# Side-chain choices in a minibinder for Bursaphelenchus glutathione transferase

The target, a glutathione transferase from Bursaphelenchus: MPQYKLTYFNLRGLAEAIRCCLHYGGIEFEDRRVLKGEWAELKPKTPNGTVPLFEVDGKMLTQSGAILRYVSRLTGLTGKDSWEEAKADETFHYFIDALTKDAGPYIWDKAGIFKAADIDAAYKAFVPAATKHLTYYSKMLDEAGNGYLLKSGLTYADFVVYSHALTLRNVDPELAKQFPKVYEFVERIEKLPQLQEYLKIRPNSVN

The starting minibinder, 68 residues long: GKTFEELEKEYLEVFAKKVELQAQYNKAVAEGSSQEKVDDLDDQMNALRDILQVLLFQIMIKMWRSGN

The predicted pose of the binder on its target:
Amino acid sequence: MPQYKLTYFNLRGLAEAIRCCLHYGGIEFEDRRVLKGEWAELKPKTPNGTVPLFEVDGKMLTQSGAILRYVSRLTGLTGKDSWEEAKADETFHYFIDALTKDAGPYIWDKAGIFKAADIDAAYKAFVPAATKHLTYYSKMLDEAGNGYLLKSGLTYADFVVYSHALTLRNVDPELAKQFPKVYEFVERIEKLPQLQEYLKIRPNSVN
Amino acid sequence: GKTFEELEKEYLEVFAKKVELQAQYNKAVAEGSSQEKVDDLDDQMNALRDILQVLLFQIMIKMWRSGN
Repeated sequence: MPQYKLTYFNLRGLAEAIRCCLHYGGIEFEDRRVLKGEWAELKPKTPNGTVPLFEVDGKMLTQSGAILRYVSRLTGLTGKDSWEEAKADETFHYFIDALTKDAGPYIWDKAGIFKAADIDAAYKAFVPAATKHLTYYSKMLDEAGNGYLLKSGLTYADFVVYSHALTLRNVDPELAKQFPKVYEFVERIEKLPQLQEYLKIRPNSVN
Repeated sequence: GKTFEELEKEYLEVFAKKVELQAQYNKAVAEGSSQEKVDDLDDQMNALRDILQVLLFQIMIKMWRSGN
């Protein structure tokens, strides 16, 4: 059996869907959570100075999307056909853009990354962006009609959206209440038997 | 290279411009402005979204280096 190791910061971020896939598939792996003070020593040992980093018997794979697709194939979470595989990948890229292009200073202030100059203005900009993203996810759930994002059932896209929905609720619980389908889906993911031991020990984080 | 503080300032300035452009876009749509004007505002906002992504990545690198 290969030795698997995932290296990332001690937060959900770009690693959480990868972790969920591995736990769902019953794959033993080292969940290496790097603390802020440890990054300087670790960074030179990574191929590109970045995380997440995934190792298979010491062979290194970088880029969160590439890692996610690799572990989803390992665990049977890619969807039933090439169309669903493409839709899951589309959902991953939607999430990346939503988090890195659209989130704005409100999320980053709440996550402790940097302070917003005007938190009230940041919040006013956050609401329509988050509303758009939650609406998009709610529509996917409606179209699939089975409690998951795609018609075949559970895929890695579900873990991507689950993690993003957690972040949005952490920073704005009142907005989250307006999207009951998304957060019923979140509860559905959190009830998966395969995730129960992980969820008991997962550290809390805003993102 | 730029400092964390310089990157933070740039991020916040670019974000403020995007919010202003969003307001102009919303007004243009509500007033029934030409498709050319609406598309130009949308293109400008998308360019700013790309810049915000780059700045965020640079900020994350600075924050997590810890060994500066």

The site combined nonpolar surfaces with several charged residues. Helix 1 of the binder lay against target Gly104, Pro105, Phe114 and Ala125. Helix 2 ran past target Thr100, Lys101, Asp102, Trp108 and Ile113, and ended near target Phe9, Leu11, Lys36, Trp39 and Lys43.

All structures and binding outcomes described here were computed, and none was measured. Each mutant was made from, and compared with, the best design up to that point, called the reference.

## Contacts with the target's Ile113–Lys115 loop

The replacement p.Glu8Val, in helix 1, made predicted binding far weaker. Binder Glu8 had rested against target Phe114 and hydrogen-bonded to the backbone of Lys115, whereas the mutant could not be placed reliably on the target. Valine is short and β-branched, so it may have lacked reach or unsettled the helix. The starting design remained the reference.

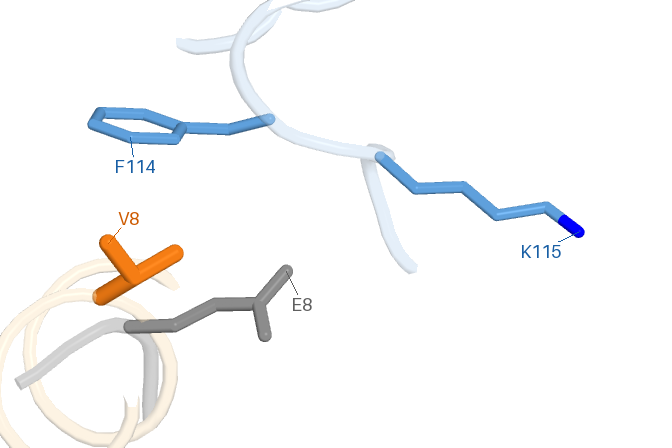
The p.Glu8Val replacement beside target Phe114 and Lys115, with the old side chain gray, the new one orange and target residues blue. These views use one predicted model apiece and draw its polar contacts as dashes; the text follows the consensus of the predictions, so the two can differ.

With p.Met63Phe, late in helix 2, predicted affinity rose. Methionine had touched target Ile113, while phenylalanine also reached Lys36, suggesting that its broad ring bridged the nonpolar parts of both side chains. Elsewhere, binder Phe4 and Leu12 gained contact with target Phe114, and binder Trp64 with target Leu35. This mutant became the reference.

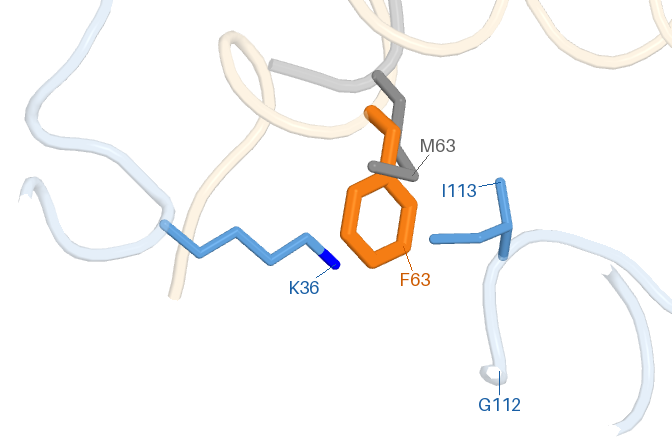
The p.Met63Phe replacement with target Lys36, Gly112 and Ile113.

## The middle and end of helix 2

The p.Leu52Asn mutant was far inferior by the score and was set aside. Binder Leu52 had only grazed target Thr100 and Lys101, and asparagine still grazed Thr100, so the contacts did not explain so large a loss. Leucine may instead have supported the binder's own fold, a job poorly suited to a polar residue with low helix propensity.

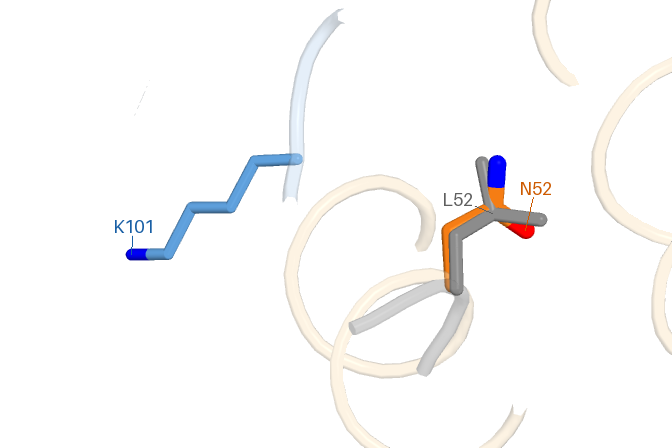
The p.Leu52Asn replacement near target Lys101.

At the end of helix 2, p.Arg65Ala strengthened predicted binding. Arginine had leaned on target Trp39 but held its positive charge close to Lys43. Alanine only brushed target Gly37 and Trp39, so relief of charge repulsion plausibly outweighed the lost packing. Binder Tyr11 also gained a hydrogen bond to the backbone of target Gly104. Ala65 joined Phe63 in the reference.

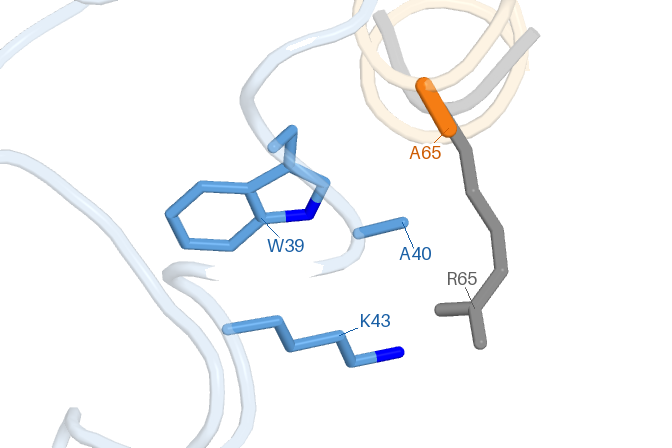
The p.Arg65Ala replacement with target Trp39, Ala40 and Lys43.

Next door, p.Trp64Val lowered predicted affinity. Tryptophan had spread across target Phe9, Asn10, Leu11, Leu35 and Lys36, with a main-chain hydrogen bond to Gly37. Valine retained only the contact with Phe9 and was probably too small to cover this surface. Trp64 stayed.

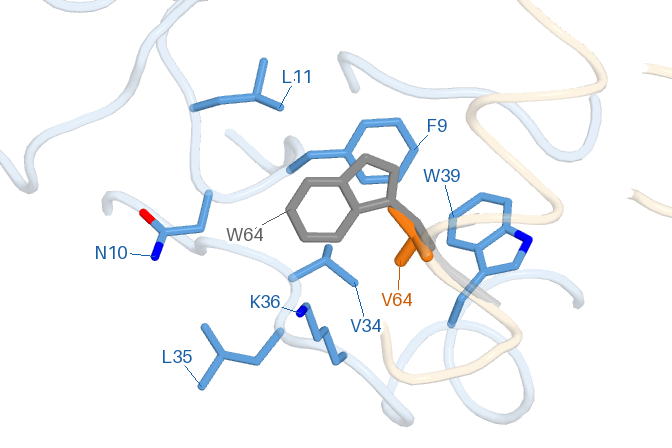
The p.Trp64Val replacement among target Phe9, Asn10, Leu11, Val34, Leu35, Lys36 and Trp39.

## The Thr100–Phe114 face and the binder's tail

The replacement p.Glu8Met left predicted binding about the same and was not kept. In this reference, binder Glu8 lay against target Phe114 without its earlier hydrogen bond, and methionine did likewise. Although valine had been tested in a different background, the two results suggested that a long, helix-compatible side chain mattered more here than negative charge.

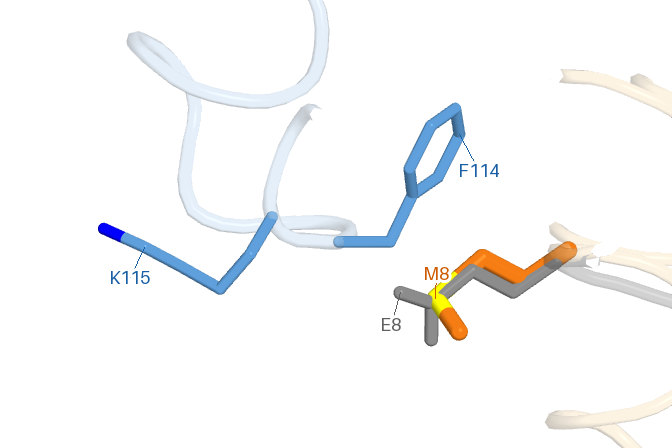
The p.Glu8Met replacement beside target Phe114 and Lys115.

With p.Leu52Lys, predicted affinity fell steeply, and leucine was retained. Its light contacts with target Thr100 and Lys101 gave way to a complex too uncertain to interpret. Repulsion from Lys101 was possible, but neutral asparagine had also fared badly, so the simpler inference was that binder position 52 needed a hydrophobic residue.

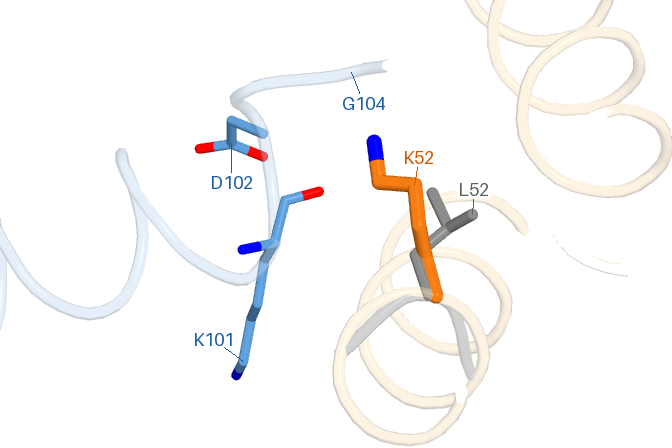
The p.Leu52Lys mutant laid onto the reference pose, near target Lys101, Asp102 and Gly104.

In helix 1, p.Tyr11Met gave much weaker predicted binding. Tyrosine had nestled against target Gly104, Pro105, Trp108 and Phe114, hydrogen-bonding to Trp108 and to the Gly104 backbone. The mutant had no dependable binding geometry, perhaps because methionine offered neither a flat ring nor a hydroxyl. The reference kept Tyr11.

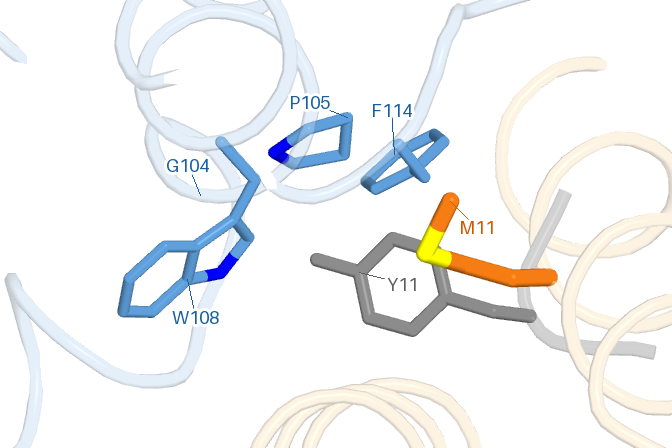
The p.Tyr11Met replacement with target Gly104, Pro105, Trp108 and Phe114.

At the binder's C-terminus, p.Asn68Asp was about level with the reference by the score and was not adopted. Both residues hydrogen-bonded to target Lys36 through their own backbone, which probably explained why the side chain made little difference.

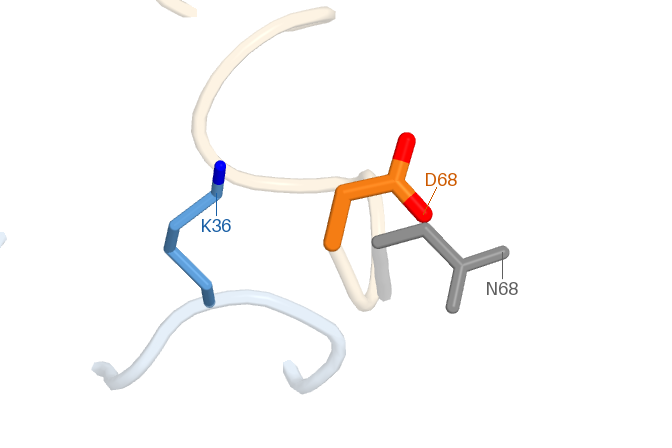
The p.Asn68Asp replacement beside target Lys36.

Back in helix 1, p.Phe15Val caused a large fall in predicted affinity. Phenylalanine had covered target Gly104, Pro105 and Ala125, and no trustworthy placement emerged for the mutant. Such small residues can form a shallow platform for an aromatic ring, which valine likely could not span. Phe15 was preserved.

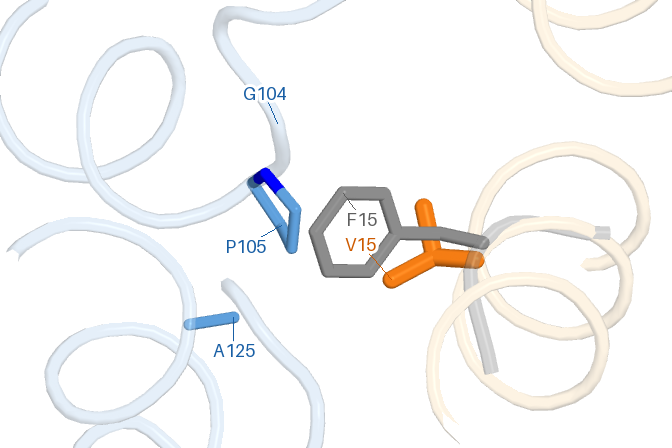
The p.Phe15Val mutant laid onto the reference pose, with target Gly104, Pro105 and Ala125.

About one turn further along, p.Lys18Arg left predicted affinity essentially unchanged. Lysine had made only marginal contact with target Lys101 and Asp102, whereas arginine formed a hydrogen bond to the Lys101 backbone and a salt bridge with Asp102. The cost of desolvating and ordering arginine may have cancelled these gains. The reference retained Lys18.

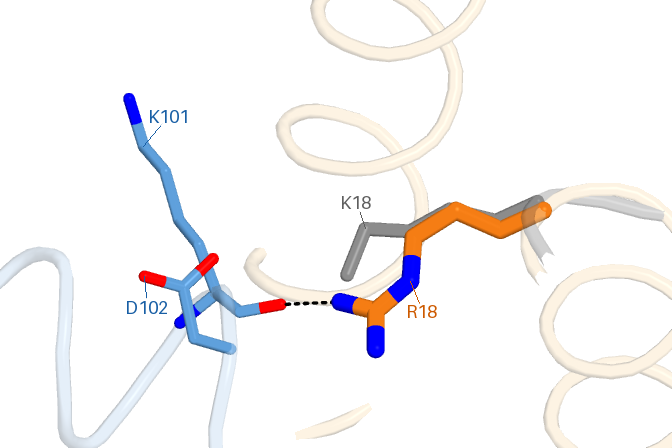
The p.Lys18Arg replacement near target Lys101 and Asp102.

## The target's Lys36–Lys43 stretch

The p.Ile61Asp mutant, altered in helix 2, was superior by the score. Isoleucine had scarcely reached target Trp39 and Lys43, but aspartate formed a hydrogen bond with the former and a salt bridge with the latter. Its carboxylate appeared well matched to an indole donor beside a positive charge. Binder Trp64 also gained packing and a main-chain hydrogen bond with target Trp39, and binder Ala65 settled against target Ala40. Asp61 was carried forward with Phe63 and Ala65.

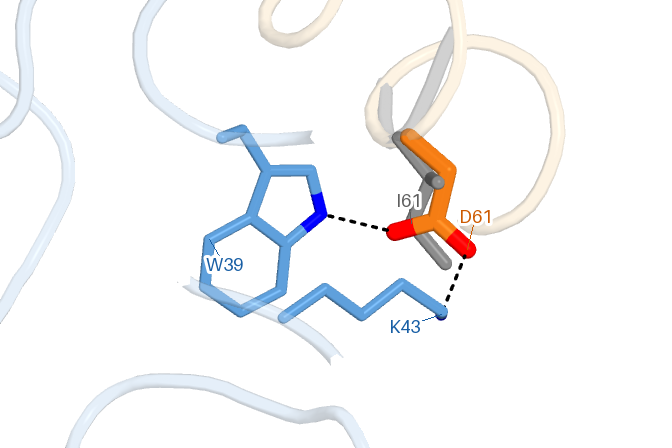
The p.Ile61Asp replacement with target Trp39 and Lys43.

After p.Phe63Tyr, predicted binding held steady. Either ring lay against target Lys36 and Ile113, so the added hydroxyl seemed to be tolerated without contributing. Phe63 remained in the reference.

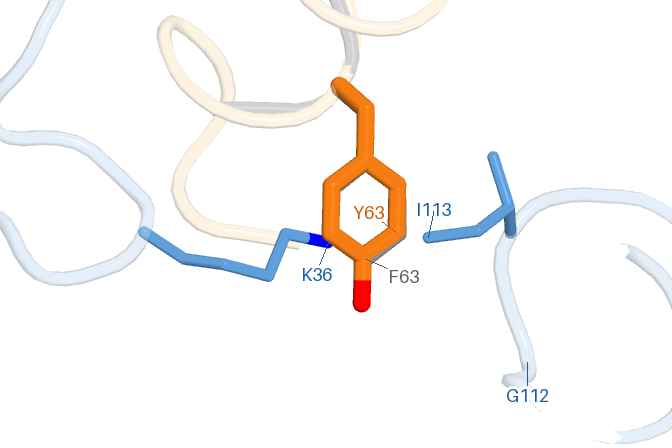
The p.Phe63Tyr replacement beside target Lys36, Gly112 and Ile113.

In the binder's tail, p.Ser66Arg made no appreciable difference by the score and was not kept. Like serine, arginine made a main-chain hydrogen bond with target Gly37. It also brought positive charge near target Lys36, and binder Asn68 lost its backbone bond to that lysine. A flexible, solvated tail may have absorbed these changes at little cost.

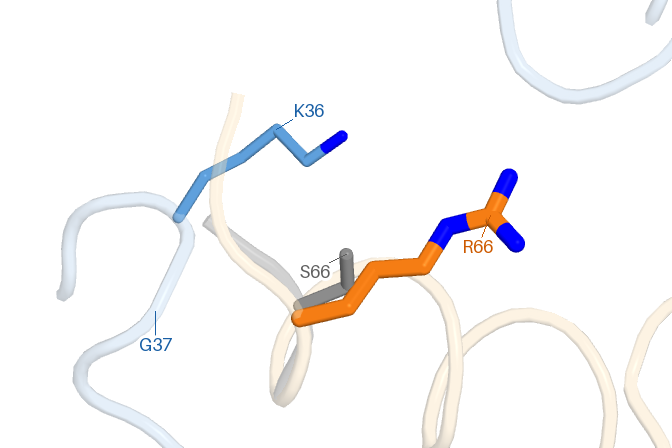
The p.Ser66Arg replacement near target Lys36 and Gly37.

The replacement p.Trp64Phe gave about the same predicted affinity, so tryptophan stayed. Phenylalanine lost contact with target Asn10 and Leu35 but still met Phe9, Leu11, Lys36 and Trp39, and kept the main-chain bonds to Gly37 and Trp39. Binder Ser66 gained a backbone hydrogen bond to target Lys36, while binder Tyr11 lost its packing against target Trp108. Set beside the earlier valine mutant, this suggested that the position needed a bulky side chain, and that a single ring sufficed.

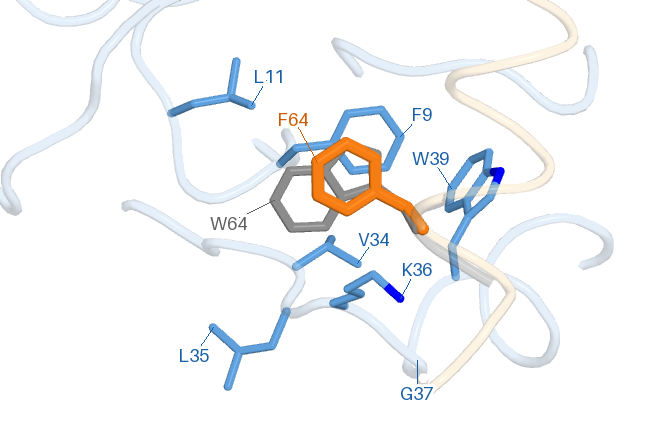
The p.Trp64Phe replacement among target Phe9, Leu11, Val34, Leu35, Lys36, Gly37 and Trp39.

## The interface as a whole

The best design combined p.Ile61Asp, p.Met63Phe and p.Arg65Ala. It was far superior to the start by the score, and its interface was predicted with confidence.

Its sequence: GKTFEELEKEYLEVFAKKVELQAQYNKAVAEGSSQEKVDDLDDQMNALRDILQVLLFQIMDKFWASGN

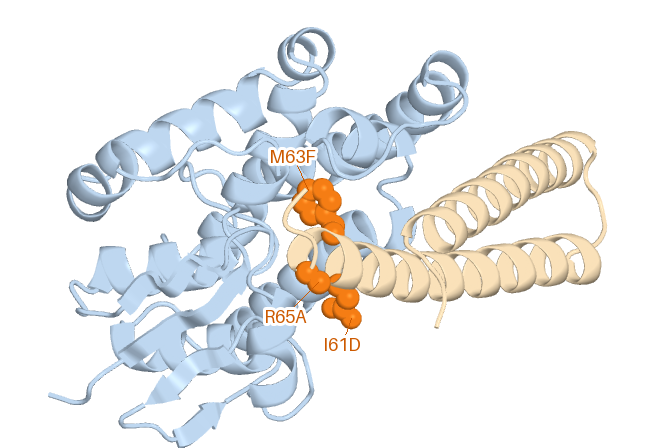
The whole final complex, with the target pale blue, the binder pale orange and the side chains that differ from the start as orange spheres.

The predictions favored aromatic side chains at both ends of the site. On helix 1, binder Tyr11 and Phe15 covered the surface around target Gly104 and Pro105. On helix 2, phenylalanine or tyrosine at position 63 met target Lys36 and Ile113, while tryptophan or phenylalanine at position 64 met target Phe9, Leu11 and Trp39. Between these regions, binder Arg49, Asp50 and Gln53 made polar contacts with target Asp102, Lys101 and Thr100, respectively, although no mutant tested their importance.

Near target Lys43, the predictions favored aspartate at binder position 61 and small, neutral alanine over arginine at position 65. They also favored leucine at position 52 and a long side chain, glutamate or methionine, at position 8, while the replacements tried at 18, 66 and 68 changed little. The choices to avoid, by these predictions, were valine at 8, 15 or 64, methionine at 11, and asparagine or lysine at 52.